# Tuning a nanobody against human Cyclin-F

The target is the cyclin N-terminal domain of human Cyclin-F: QASQAVSKQQVFSVQKGLNDTMRYILIDWLVEVATMKDFTSLCLHLTVECVDRYLRRRLVPRYRLQLLGIACMVICTRFISKEILTIREAVWLTDNTYKYEDLVRMMGEIVSALEGKI

The starting binder is a nanobody (VHH): EVQLVESGGGLVQPGGSLTLSCAASGFTFSDYAMAWYRQAPGKKRELVAGISSKGNIFYMDSVKGRFTISRDNAKNSVYLQMNSLRAEDTAVYYCAAFDTRGLNFRIYWGQGTLVTVSS

The two are predicted to dock like this:
């Protein structure tokens, strides 16, 4: 209970324009993707942890939230799944809102922010 | 209620052709990205081709040059022309619609239509 209260304050003090509802909507979408691709619950869990760890460290404008989520999943499938989520499919899942190079750059930003400890 | 109804599947010989259709209702079709996925027995569902609301088209590598995706916003329909079919194209094909407006990240699925490529 105390750790949840501290986490919400931490998210609010770093983030602008993002709230728990937006995070839940993103996670729900990631669940749908993981279910469709038959990725394990471990893969999904690590993806969500990756999102949350990044959000605690970097300001993310609202329009990049979906990019962050799918990039985290792309990274996590490469560590723990036999079948990966390709960068091309990930870009399409965002309705091409982002380009291939945007996803690659976001993946690099995630790895840098998390110091390679995915 | 969102509905996606696929049709056009069937049995075809290797090298043959089929056209899949997906009729959509229950949403503003021109605002949505549309895609075809497929799932072979024992395999994961994979994105075959997509066409965004803005007209951007994607094909998986193994179908480039053989498959053509198109949409007709007036008929609320998306099509997949499949040429030079191979045995590995055998799968249930699903129409998908993507609501990416704002943070409404929903994927809607049709019931699927079976394509069997066999001699």
């Amino acid at each position: 209970q105390a750790s949840q209260a501290v986490s919400k304050q931490q998210v609010f003090s770093v983030q602008k324009g993002l709230n728990d509802t937006m995070r839940y909507i993103l996670i729900d979408w990631l669940v749908e993707v993981a279910t469709m691709k038959d990725f394990t619950s471990l893969c999904l869990h690590l993806t969500v942890e990756c999102v949350d760890r990044y959000l605690r460290r970097r300001l993310v404008p609202r329009y990049r939230l979906q990019l962050l989520g799918i990039a985290c999943m792309v990274i996590c499938t490469r560590f723990i799944s036999k079948e990966i989520l390709t960068i091309r499919e990930a870009v399409w899942l965002t309705d091409n809102t982002y380009k291939y190079e945007d996803l690659v750059r976001m993946m690099g930003e995630i790895v840098s922010a998390l110091e390679g400890k995915i | 209620e969102v509905q996606l109804v696929e049709s056009g599947g069937g049995l075809v010989q290797p090298g043959g052709s089929l056209t899949l259709s997906c009729a959509a209702s229950g949403f503003t079709f021109s605002d949505y990205a549309m895609a075809w996925y497929r799932q072979a027995p024992g395999k994961k569902r994979e994105l075959v081709a997509g066409i965004s609301s803005k007209g951007n088209i994607f094909y998986m590598d193994s179908v480039k040059g053989r498959f053509t995706i198109s949409r007709d916003n007036a008929k609320n329909s998306v099509y997949l022309q499949m040429n030079s079919l191979r045995a590995e194209d055998t799968a249930v094909y699903y129409c998908a619609a993507f609501d990416t407006r704002g943070l409404n990240f929903r994927i809607y699925w049709g019931q699927g239509t079976l394509v069997t490529v066999s001699s």

Residues are numbered sequentially along each chain, not by an antibody scheme. The site is mostly helical. One part includes target I25, L26, W29, E32, V33, M36 and Q66; another includes target R88, E89, W92 and L93, followed by D95 and N96 in a loop. The binder meets this surface with its CDR loops and several framework residues.

All structures and binding outcomes here are computed, and none has been checked by experiment. Each step mutates the best design so far and is compared with it.

## Step 1: I107L

For I107L, the prediction is that binding is probably reduced. Binder I107, in CDR3, only grazes target E32 and V33. The leucine variant cannot be placed reliably, so its contacts offer no explanation. Isoleucine stays.

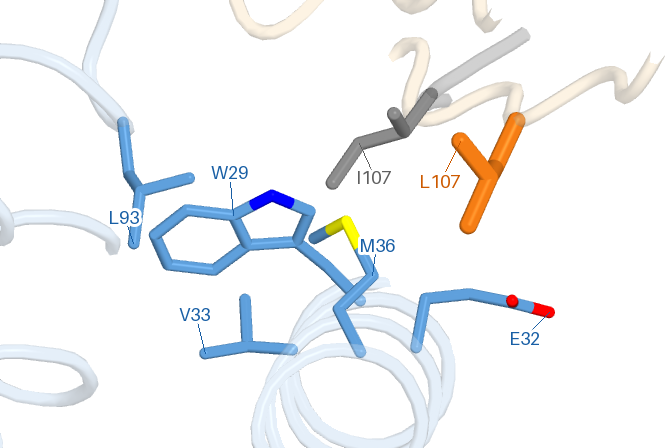
I107L near target E32, V33 and M36, with the old side chain gray, the new one orange and target residues blue. Here and below, any dashes link polar atoms that lie close in one sampled model; a bond that most other predictions lack is treated as absent in the text.

## Step 2: T100L and F105L

The T100L/F105L variant is predicted to bind the target better. In CDR3, binder T100 merely brushes target L93, T94 and D95, whereas L100 rests against target W92, L93 and D95. Binder position 105 keeps target W29 but trades target I25, L26 and Q66 for E32 and V33.

Elsewhere, binder K54 gains a salt bridge to target D95, the binder's G102 backbone hydrogen-bonds to target Q66, and binder A35 leaves target W92. Better burial of nonpolar surface may explain the gain, though neither mutation can be credited alone. Both are carried forward.

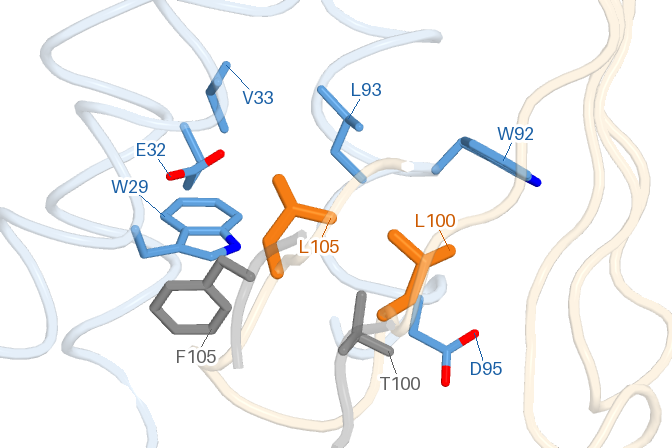
T100L and F105L with target W29, E32, V33, W92, L93 and D95, the old binder laid onto the new pose.

## Step 3: F98I

The model suggests that F98I leaves affinity far higher than before. Binder F98, in CDR3, touches target M36 and W92. Isoleucine keeps only the tryptophan contact, while binder L105 now reaches target M36. A smaller hydrophobic side chain may let the loop settle more comfortably. F98I is kept.

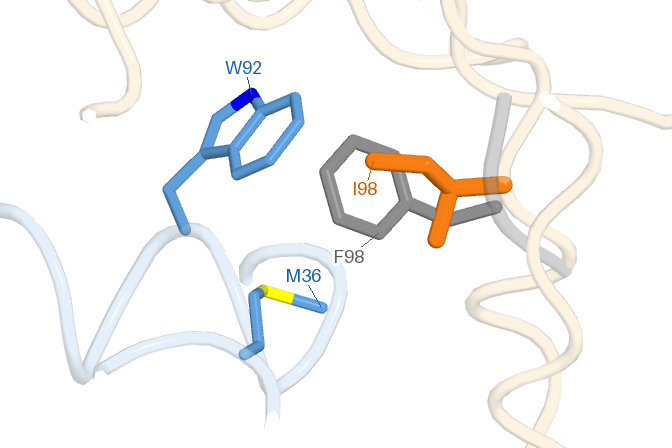
F98I with target M36 and W92.

## Step 4: G50M

G50M seems to hurt predicted binding badly. Binder G50, in CDR2, lies just within reach of target W92, and the methionine variant yields no dependable pose. Glycine's lack of a side chain may leave room that the target's indole ring needs. Glycine stays.

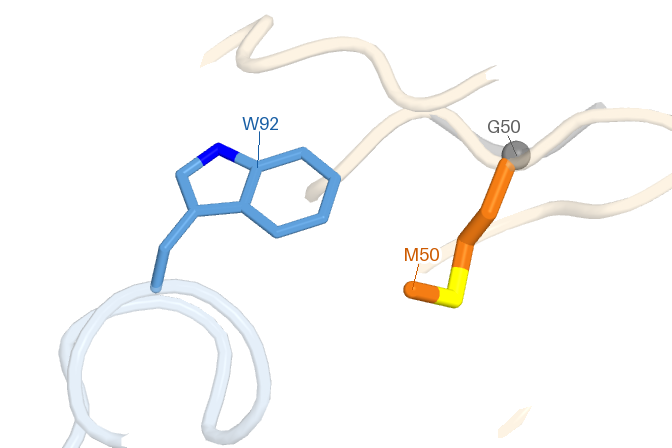
G50M beside target W92, the old binder laid onto the new pose.

## Step 5: G102Q and L105I

Following G102Q and L105I, the nanobody is expected to bind more weakly. In CDR3, binder position 102 loses its backbone hydrogen bond to target Q66. Binder I105 retains target W29, E32 and M36 but misses V33. Either loss could matter, and new hydrogen bonds from binder R45 and Y59 apparently do not compensate. Neither mutation is kept.

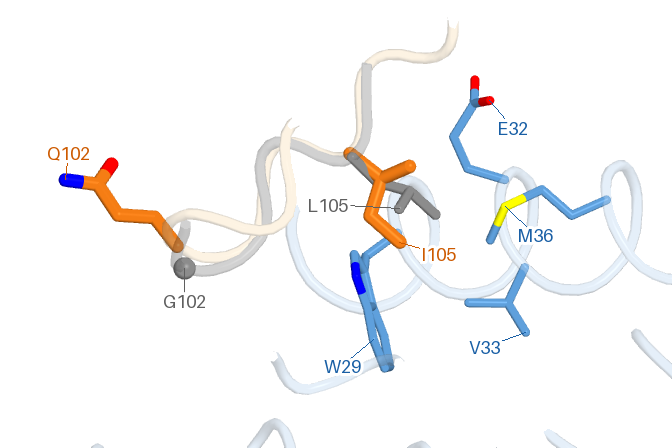
G102Q and L105I with target W29, E32, V33 and M36.

## Step 6: F58Y

F58Y leaves the binder's modelled hold about as it was. Binder F58, in CDR2, lies against target R88, E89 and W92. Tyrosine adds a hydrogen bond to target E89 but gives up target R88, and binder Y37 and L47 lose some packing. These changes may cancel. Phenylalanine stays.

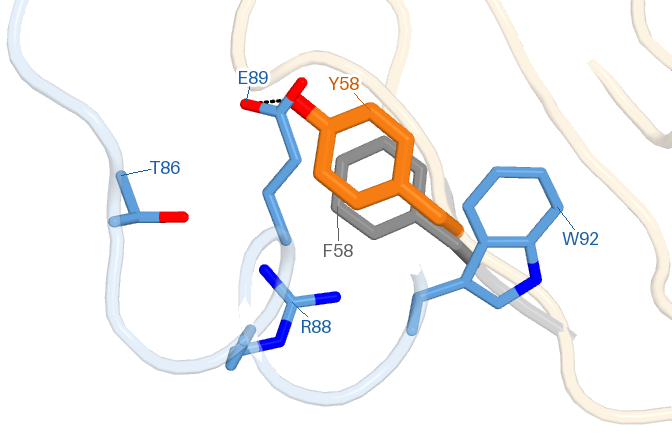
F58Y with target T86, R88, E89 and W92.

## Step 7: F58Y and L103I

For F58Y with L103I, the prediction is reduced binding. Here binder Y58 has the same partners as phenylalanine. Binder L103, in CDR3, covers target I25, L26, W29 and Q66, while isoleucine, which branches nearer the backbone, misses L26. Since F58Y alone is about neutral, L103I is the likelier cause. Both are dropped.

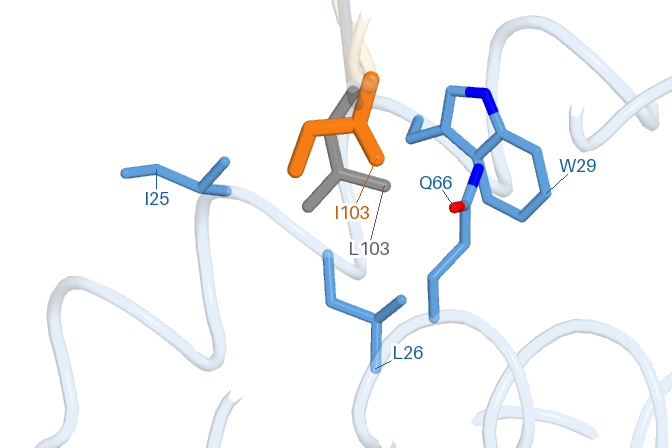
L103I with target I25, L26, W29 and Q66.

## Step 8: L103Q

The L103Q variant is predicted to bind the target worse. Glutamine keeps target I25 and W29 but loses L26 and Q66, and binder K54 loses a hydrogen bond to the target's D95 backbone. A polar amide probably suits this largely nonpolar patch poorly. L103Q is set aside.

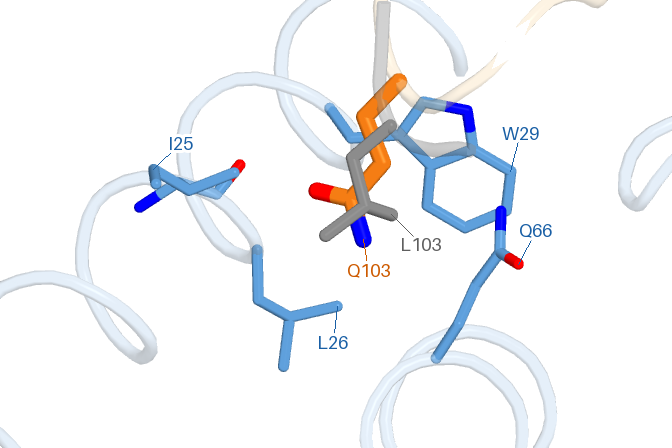
L103Q with target I25, L26, W29 and Q66.

## Step 9: L100F

The model suggests that L100F leaves affinity far lower than before. Binder L100 fits against target W92, L93 and D95, but no trustworthy complex emerges with phenylalanine. Its rigid ring may be too bulky, although there are no contacts to confirm this. Leucine stays.

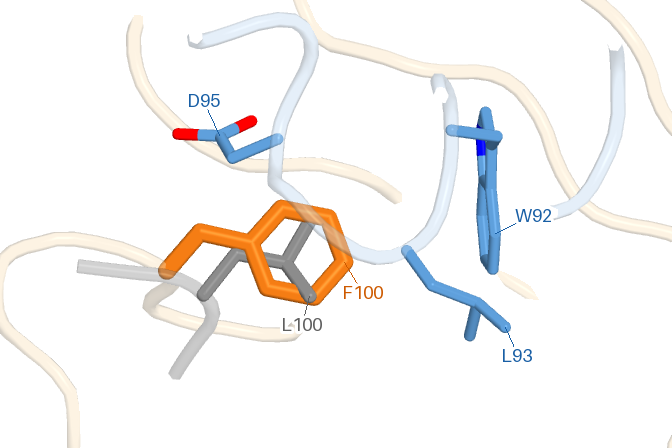
L100F with target W92, L93 and D95.

## Step 10: K54S

K54S seems neutral for predicted binding. Binder K54, in CDR2, engages target D95 through packing, a salt bridge and a hydrogen bond to its backbone. Serine makes no lasting contact. The ion pair may add little because water competes for both charges. K54S is not adopted.

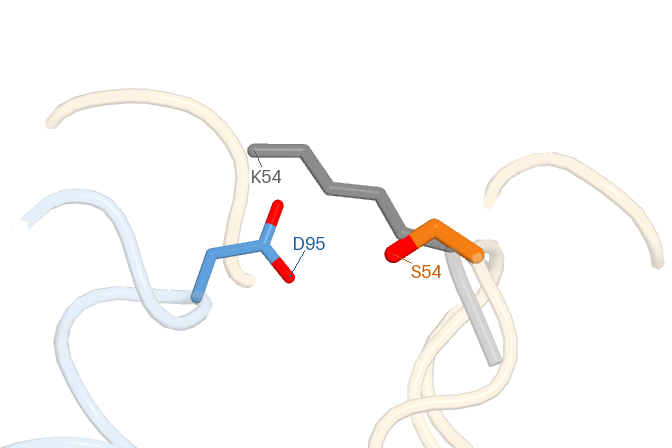
K54S beside target D95.

## Step 11: L100H

Following L100H, the nanobody is expected to bind much more weakly. Histidine keeps leucine's partners, adds target T94 and hydrogen-bonds to the backbone of target W92, L93 and D95. Meanwhile, binder Y37 leaves target M36, and binder K54 loses part of its contact with target D95. Burying a polar ring may cost more than the new bonds return. Leucine stays.

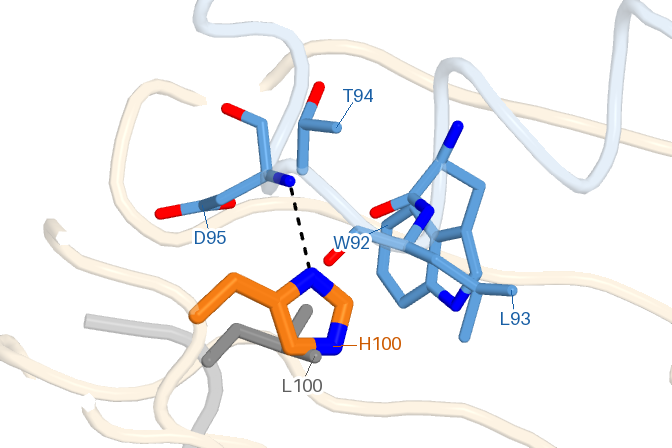
L100H with target W92, L93, T94 and D95.

## Step 12: L103M

L103M leaves the binder's modelled hold slightly tighter. Methionine touches target I25, L26, W29 and Q66, just as leucine does, so the contacts alone do not explain the gain. Its flexible, unbranched chain may follow the surface a little more closely. L103M is carried forward.

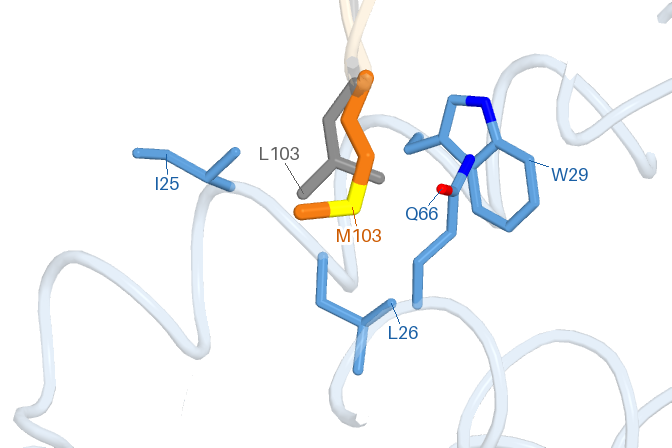
L103M with target I25, L26, W29 and Q66.

## Step 13: M103R

For M103R, the prediction is sharply reduced binding. Arginine retains target I25 and W29 and hydrogen-bonds to target Q66, but it loses target L26, as isoleucine and glutamine do. A charge in this nonpolar patch probably adds a further penalty. Methionine stays.

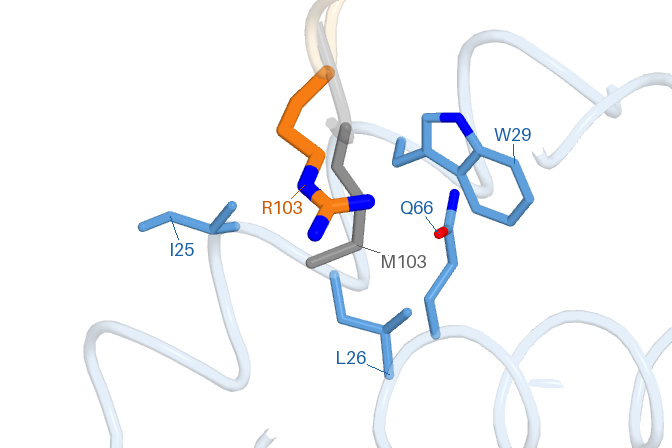
M103R with target I25, L26, W29 and Q66.

## Step 14: F58W

The F58W variant is predicted to bind the target about as well. Tryptophan meets target R88, E89 and W92, like phenylalanine, while binder L47 loses target E89 and W92. The larger ring may simply replace packing that its neighbor supplied. Phenylalanine stays.

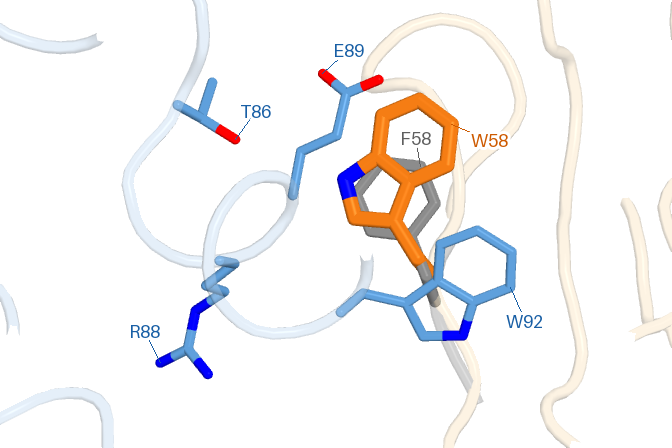
F58W with target T86, R88, E89 and W92.

## Step 15: L100H

The model suggests that L100H, now in the binder carrying M103, leaves affinity lower than before. Histidine touches target W92 and D95 and hydrogen-bonds to the latter, but loses leucine's contact with target L93. Again, polar bonding seems a poor substitute for aliphatic packing here. Leucine stays.

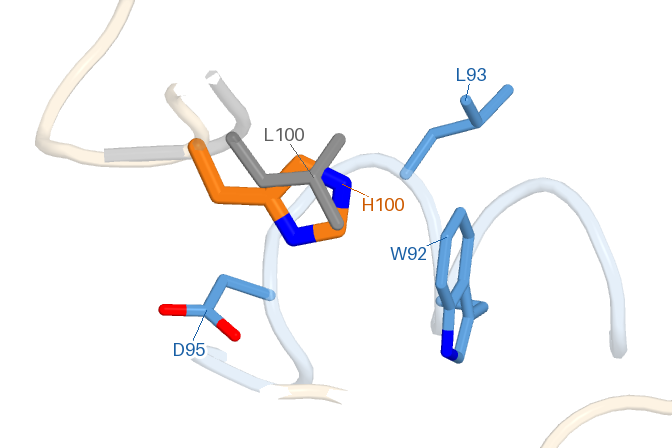
L100H with target W92, L93 and D95.

## Step 16: I98Y

I98Y seems to hurt predicted binding severely. Tyrosine contacts target M36 in place of W92, and binder A33 also loses target W92. New contacts elsewhere, including binder S52 against that tryptophan, do not rescue it. Together with step 3, this suggests that an aromatic ring is too large for binder position 98. Isoleucine stays.

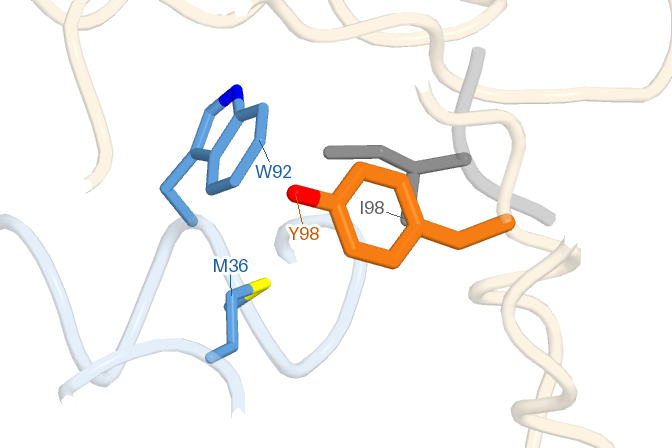
I98Y with target M36 and W92.

## Step 17: N56Y

Following N56Y, the nanobody is expected to bind about as strongly as before. At this CDR2 position, both residues touch target N96 and hydrogen-bond through their backbone to target W92. That bond needs no particular side chain, which may explain the tolerance. Asparagine stays.

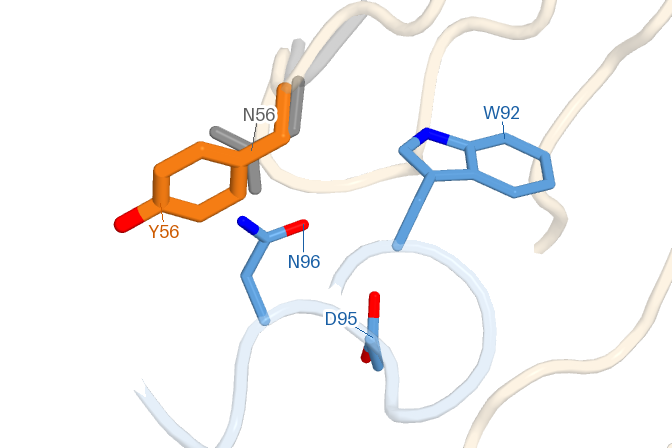
N56Y with target W92, D95 and N96.

## The resulting design

The best design overall carries F98I, T100L, L103M and F105L: EVQLVESGGGLVQPGGSLTLSCAASGFTFSDYAMAWYRQAPGKKRELVAGISSKGNIFYMDSVKGRFTISRDNAKNSVYLQMNSLRAEDTAVYYCAAIDLRGMNLRIYWGQGTLVTVSS

It is predicted to bind far better than the start, with moderate confidence in the modelled interface.

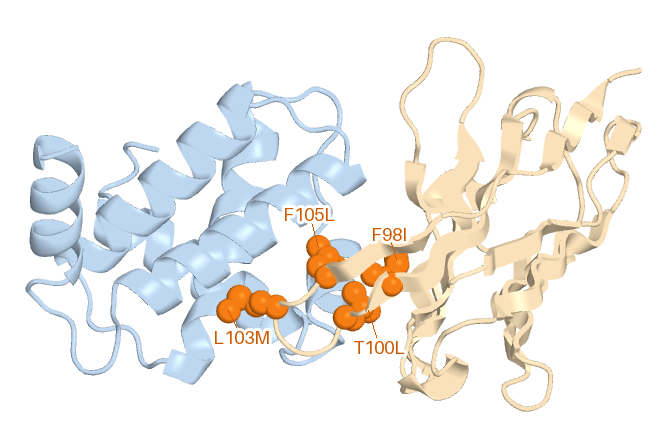
The final complex, with the target pale blue, the binder pale orange and side chains that differ from the start as orange spheres.

## What this target wants from a binder

The predictions favor a CDR3 with hydrophobic, nonaromatic side chains at its main contacts. Binder I98 and L100 meet target W92, binder M103 (or, nearly as well, leucine) covers target I25, L26, W29 and Q66, and binder L105 spans target W29, E32, V33 and M36. They also favor keeping binder G50 and probably I107, while support for G102 and L105 comes only from paired mutations.

Other CDR2 positions appear more forgiving: binder position 58 accepts phenylalanine, tyrosine or tryptophan, and K54S and N56Y change little.

On the binder, the predictions disfavor bulk at position 50, aromatic rings at 98 and 100, and polar or charged side chains at 103, even when the replacement brings new hydrogen bonds.